# Side-chain swaps in a nanobody designed against an Ustilago NAD(P)-binding domain-containing protein

Target sequence: MSSTPLSIFVIRGHGKVALHFTRQAAARGHKIFSMIRQPEHASDLPSGPTSDSVQPVIASLEQSSVSDIASLFTKYSPNIILFSAGAGGKGGPERTKTVDEHGAIKVFDVFKLLS

Starting nanobody (VHH) sequence: QVQLVESGGGLVQAGGSLRLSCAVSGRTSNIYNMGWFRQAPGKEREFVATIFPVVDFTLYADSVKGRFTISRDTAKNMVFLQMNSLKIEDTALYYCAVNRSRIIFDIGSPGDYDYWGQGTQVTVSS

The target was an NAD(P)-binding domain-containing protein from an unclassified Ustilago, possibly a single domain of it. Binding was never assayed here, and all structures and outcomes are computational predictions. Numbering is sequential along each chain rather than by an antibody scheme.

The site had two parts. The binder's CDR2 loop lay mainly against a target helix bearing V17, H20, F21, Q24 and R28. Its CDR3 loop formed backbone hydrogen bonds along target strand I81–S84, with side chains reaching target A104, F108 and F111. Each mutant was made from, and compared with, the best design up to that point, called the working design.

## 1. F105→E

Binder F105, which rested against target F83, A104 and F108 and shared a backbone hydrogen bond with S84, became glutamate. The mutant was predicted to bind worse and could not be placed reliably on the target. A carboxylate was probably a poor substitute for a ring on this nonpolar patch.

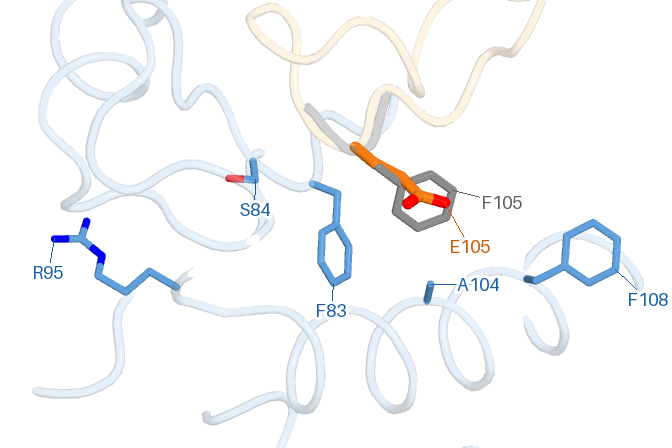
F105→E, with the old side chain in gray, the new one in orange, and target F83, S84, R95, A104 and F108 in blue. Only one of the repeated predictions is pictured each time, with dashes for its possible hydrogen bonds; a bond that most other predictions lack is treated as absent in the text.

## 2. F105→H and D106→N

Binder F105, on the same patch, became histidine, and D106, backbone-bonded to target S84, became asparagine. The pair was predicted to be neutral and was not kept. H105 still met target F83, while N106 only grazed A85 and G86. A smaller ring may have supplied enough of the original packing.

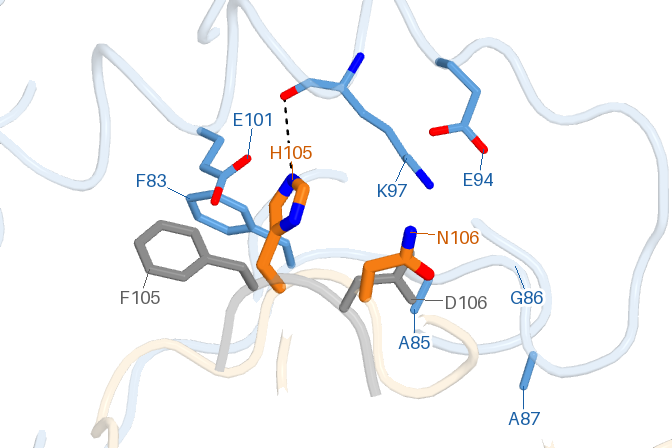
F105→H and D106→N with nearby target residues, including F83, A85 and G86.

## 3. R102→E and G111→Y

Binder R102 paired with the backbone of target I81, touched F111 and hydrogen-bonded to S115, whereas binder G111 had no stable contact. The mutant was level with the working design by the score and was set aside. E102 retained the contacts with target I81 and F111, and Y111 found no partner. The backbone bond, which needs no particular charge, may explain this tolerance.

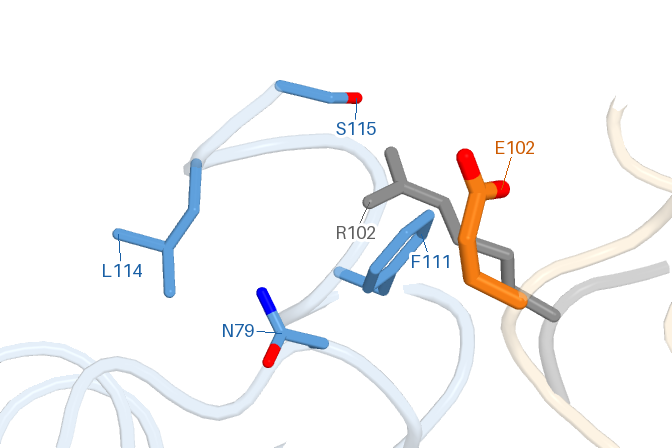
R102→E with target N79, F111, L114 and S115.

## 4. F57→N and L59→D

Polar residues replaced binder F57, which covered target H20, F21 and Q24, and binder L59, which touched target V17. The swaps were computed to be unfavorable, leaving no dependable model of the complex. Lost hydrophobic packing on the helix was the likely cause, though neither swap was tested alone.

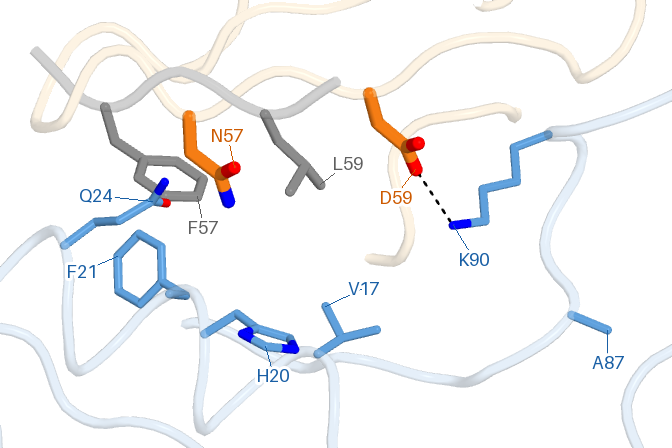
F57→N and L59→D with target residues including V17, H20, F21 and Q24.

## 5. V55→L and I103→A

Binder V55, against target F21 and H30, was enlarged, while binder I103, against target F108 and F111, was trimmed. This mutant was inferior by the score, and its position on the target was uncertain. Crowding at the first site, lost packing at the second, or both could have been responsible.

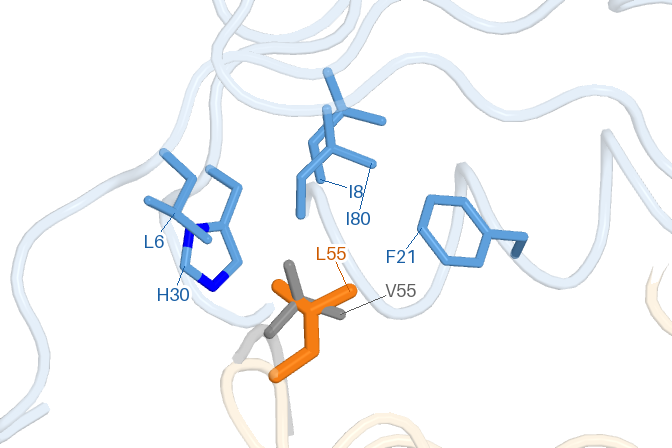
V55→L with target L6, I8, F21, H30 and I80.

## 6. D56→E and D106→G

Binder D56 lay against target R28, and binder D106 bonded to the backbone of target S84. Swapping both left predicted binding about the same, and the working design stood. The longer E56 formed a salt bridge with target R28, and G106 bonded to the backbone of target F83, but binder F105 lost its bond to S84. Gains and losses may have cancelled.

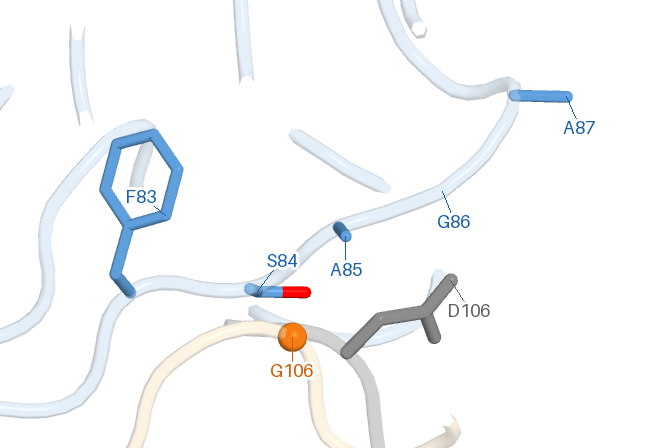
D106→G with target F83, S84, A85, G86 and A87.

## 7. F57→N and F105→D

Two binder rings were removed: F57 from target H20, F21 and Q24, and F105 from target F83, A104 and F108. The combination was predicted to be deleterious and gave no trustworthy binding geometry. Both loops had probably lost nonpolar packing, but their contributions could not be separated.

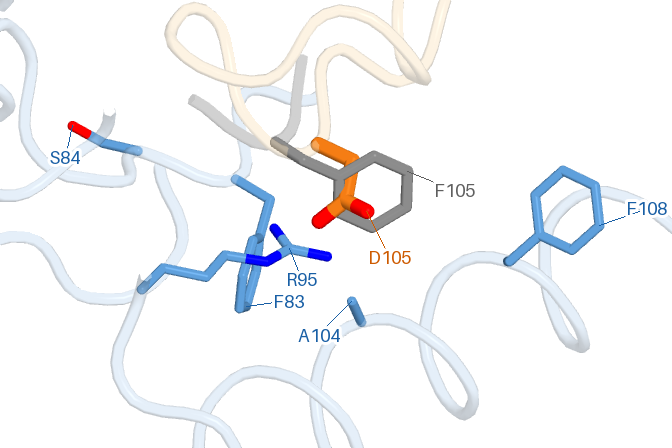
F105→D with target F83, S84, R95, A104 and F108.

## 8. V55→W and G111→D

Binder V55, beside target F21 and H30, became tryptophan, and binder G111, which lacked a steady partner, became aspartate. The mutant was predicted to bind worse, with no well-defined placement. Both enlargements of V55 had now accompanied a decline, suggesting limited room, although each came with a second swap.

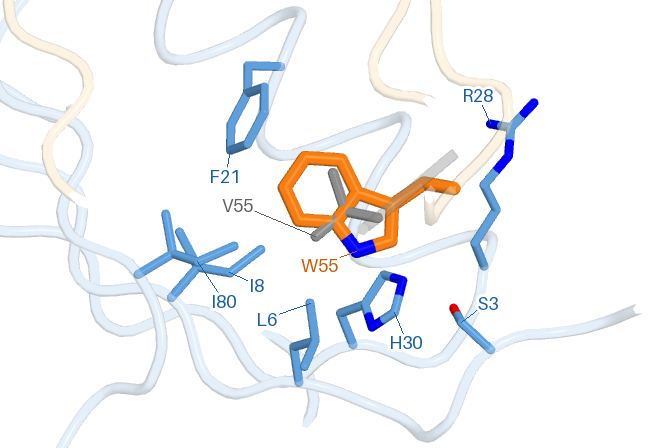
V55→W with target residues including L6, F21, R28 and H30.

## 9. F105→Y and D112→I

Binder F105, on target F83, A104 and F108, gained a hydroxyl, and binder D112, then without a lasting contact, became isoleucine. The swaps were predicted to be neutral and were not retained. Y105 lay against target F83 and A104, I112 engaged nothing consistently, and binder L59 left target V17. Again, a ring appeared sufficient at position 105.

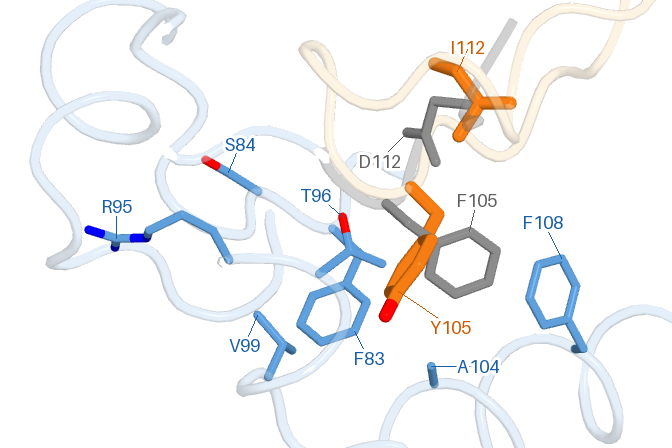
F105→Y and D112→I with target residues including F83, R95, A104 and F108.

## 10. S109→L

Leucine replaced binder S109, which had no persistent target contact. Computed binding was essentially unchanged, so the starting sequence remained the working design. L109 apparently found no surface to bury itself against, and binder F105 lost its backbone bond to target S84 at no evident cost.

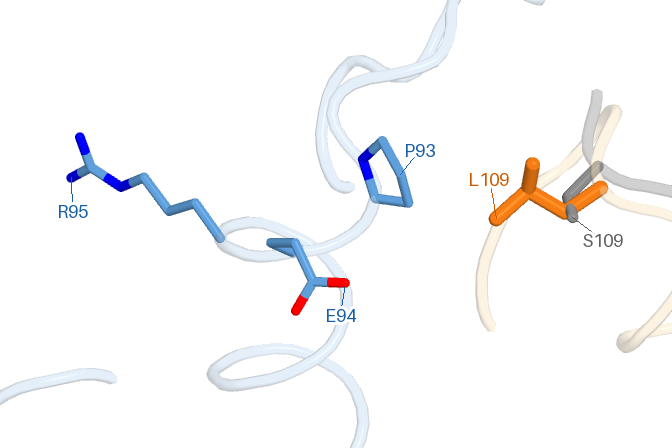
S109→L with target P93, E94 and R95.

## 11. V54→A and I107→P

Binder V54 touched target L6, and binder I107 touched target L82 and A85. The double mutant was predicted to bind better and became the working design. A54 made a backbone hydrogen bond to target H30, and P107 stayed against target A85. Binder F52 gained packing with target L82 and binder V55 a backbone bond to target R28, while the binder's L59 lost target V17. Alanine may have let CDR2 settle closer, or proline may have stiffened CDR3, but neither effect was isolated.

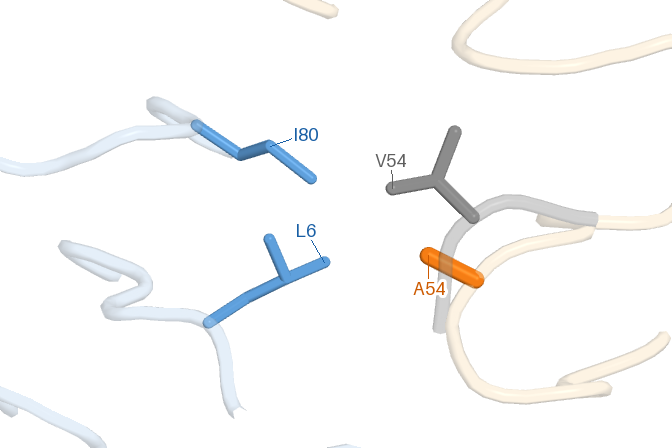
V54→A with target L6 and I80.

## 12. F52→W

Binder F52, now seated against target F21 and L82, was enlarged to tryptophan. The swap was computed to be strongly unfavorable, and no reliable complex emerged. The larger ring system probably did not fit between the helix and the strand.

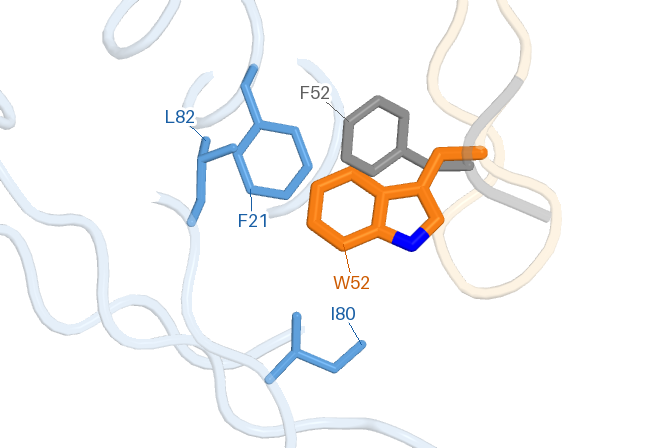
F52→W with target F21, I80 and L82.

## 13. N33→T and N99→S

Neither binder N33 in CDR1 nor N99 in CDR3 contacted the target consistently. Their replacement was predicted to be beneficial, and both swaps were carried forward. T33 and S99 made no stable contacts either, and binder V55 lost its packing against target H30. The contacts did not explain the gain.

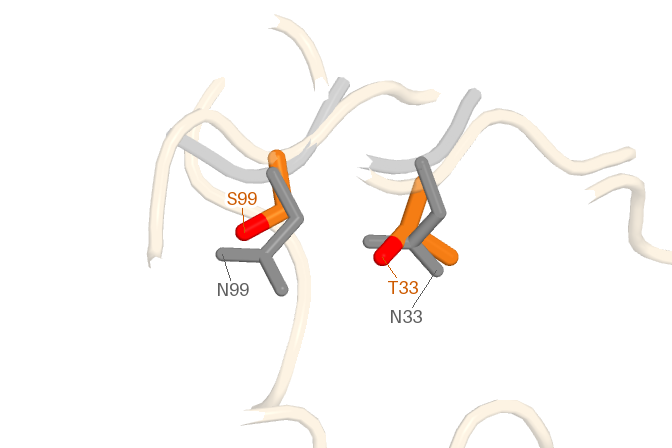
N33→T and N99→S, with no target residue near enough to be drawn.

## 14. R100→Q

Binder R100, also without a regular partner on the target, became glutamine. The mutant was comparable by the score and was not adopted. Q100 was likewise unengaged, suggesting that the positive charge contributed little.

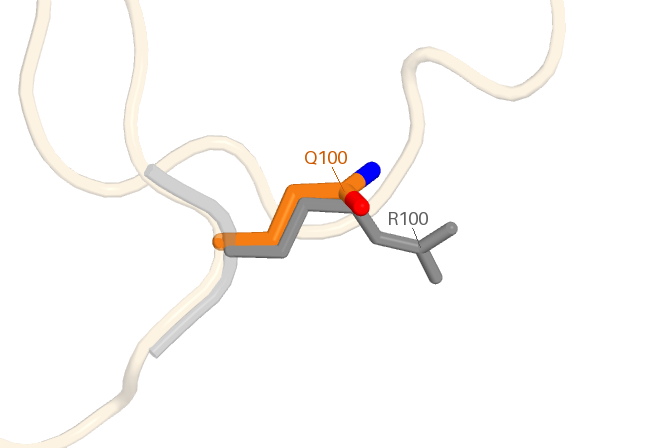
R100→Q, with no target residue within drawing range.

## 15. F52→G

This swap removed the binder ring that lay against target F21 and L82. The mutant was predicted to bind far worse and had no convincing placement. Glycine probably left a gap and loosened the loop. Together with the tryptophan result, this suggested a space closely matched to phenylalanine.

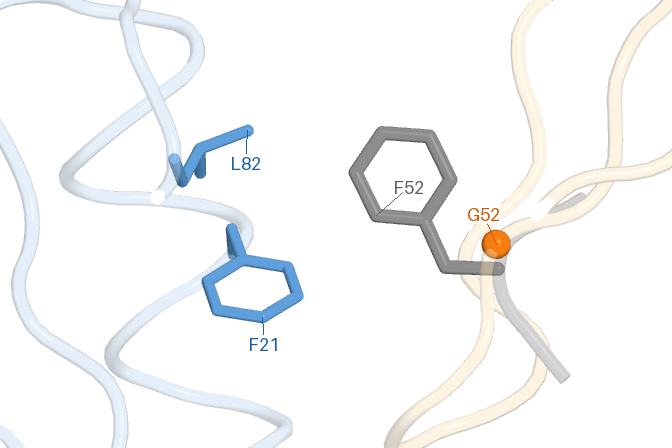
F52→G with target F21 and L82.

## 16. G108→P

Proline replaced binder G108, a CDR3 residue with no sustained target contact. The mutant was superior by the score and became the working design. P108 only brushed target G91, G92 and R95, but the nanobody shifted. Binder R102 and I104 gained packing against target I80, as did binder I103 against target F108. Binder F52, R102 and F105 lost contacts with target L82, P78 and V107, respectively. The benefit more likely came from constraining the loop than from proline's own light contacts.

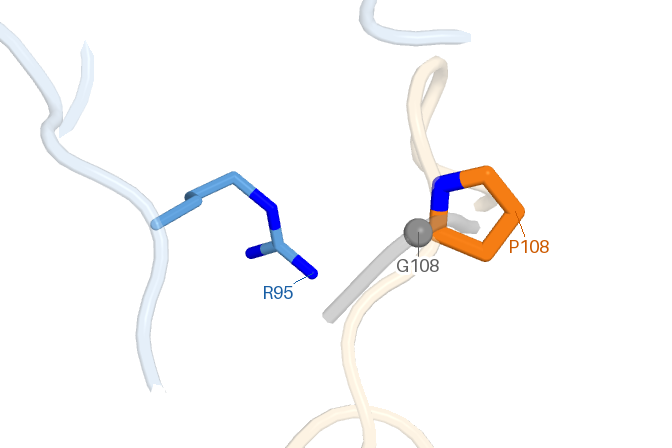
G108→P with target R95.

## 17. R102→W and D112→N

Binder R102 now hydrogen-bonded to the backbones of target N79 and I81 and lay against I80, while binder D112 formed a salt bridge with target R95. The swaps were predicted to be strongly deleterious and were discarded. W102 touched target I80 and F111 but made neither hydrogen bond, and N112 had no stable contact.

The nanobody shifted again. Binder Y32, E44 and A54 lost contacts with target I80, P93 and H30, respectively, although binder D56 and I103 gained ones with target R28 and F83. Both swapped positions had tolerated changes earlier, when the I81 bond survived and D112 had no salt bridge to lose. Losing either interaction could therefore have contributed here.

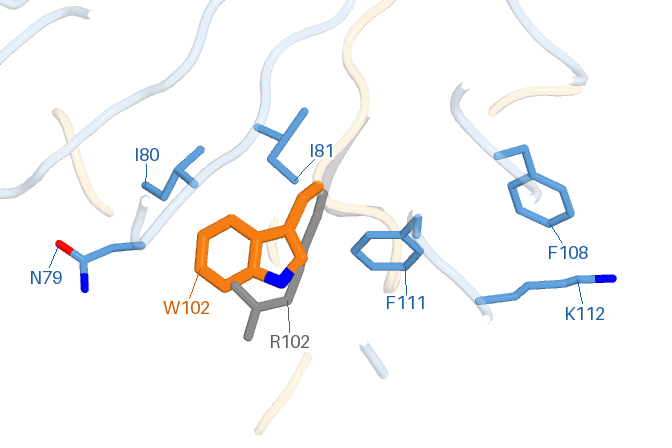
R102→W with target residues including N79, I80, I81 and F111.

## The final design and what the predictions favor

The best design was mutant 16, which carried N33→T, V54→A, N99→S, I107→P and G108→P. It was predicted to bind far better than the starting nanobody, and its interface was modelled with confidence.

Final sequence: QVQLVESGGGLVQAGGSLRLSCAVSGRTSNIYTMGWFRQAPGKEREFVATIFPAVDFTLYADSVKGRFTISRDTAKNMVFLQMNSLKIEDTALYYCAVSRSRIIFDPPSPGDYDYWGQGTQVTVSS

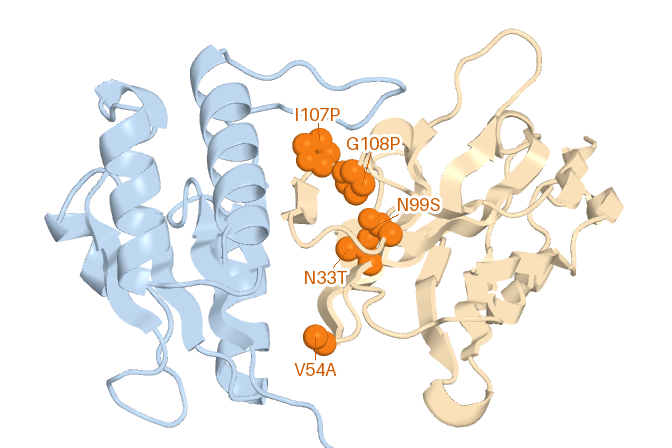
The final complex, with the target in pale blue, the binder in pale orange and side chains that differ from the start as orange spheres.

On the target helix, the predictions favor closely fitted nonpolar side chains from CDR2: F52, V55 and F57 around target F21, and L59 on target V17. Binder A54 adds a backbone bond to target H30, and the acidic D56 pairs with target R28. Phenylalanine at binder position 52 is the clearest preference, since both tryptophan and glycine were computed to be highly unfavorable.

Along the target strand, they favor backbone pairing from binder R102, I104 and D106, with hydrophobic I103 on target F108 and a ring at binder position 105 on target F83. Beyond the strand, they favor proline at binder position 108, in a loop that sets P107, S109 and P110 against target K90–G92 and lets D112 pair with target R95. Binder T33 and S99 are favored as a pair, for reasons the contacts leave open.

The predictions argue against resizing binder F52 or putting an acidic residue at position 105. On the weaker evidence of paired swaps, they also disfavor polar residues at binder positions 57 and 59, extra bulk at 55, truncation at 103, and giving up the hydrogen bonds at 102 together with the salt bridge at 112.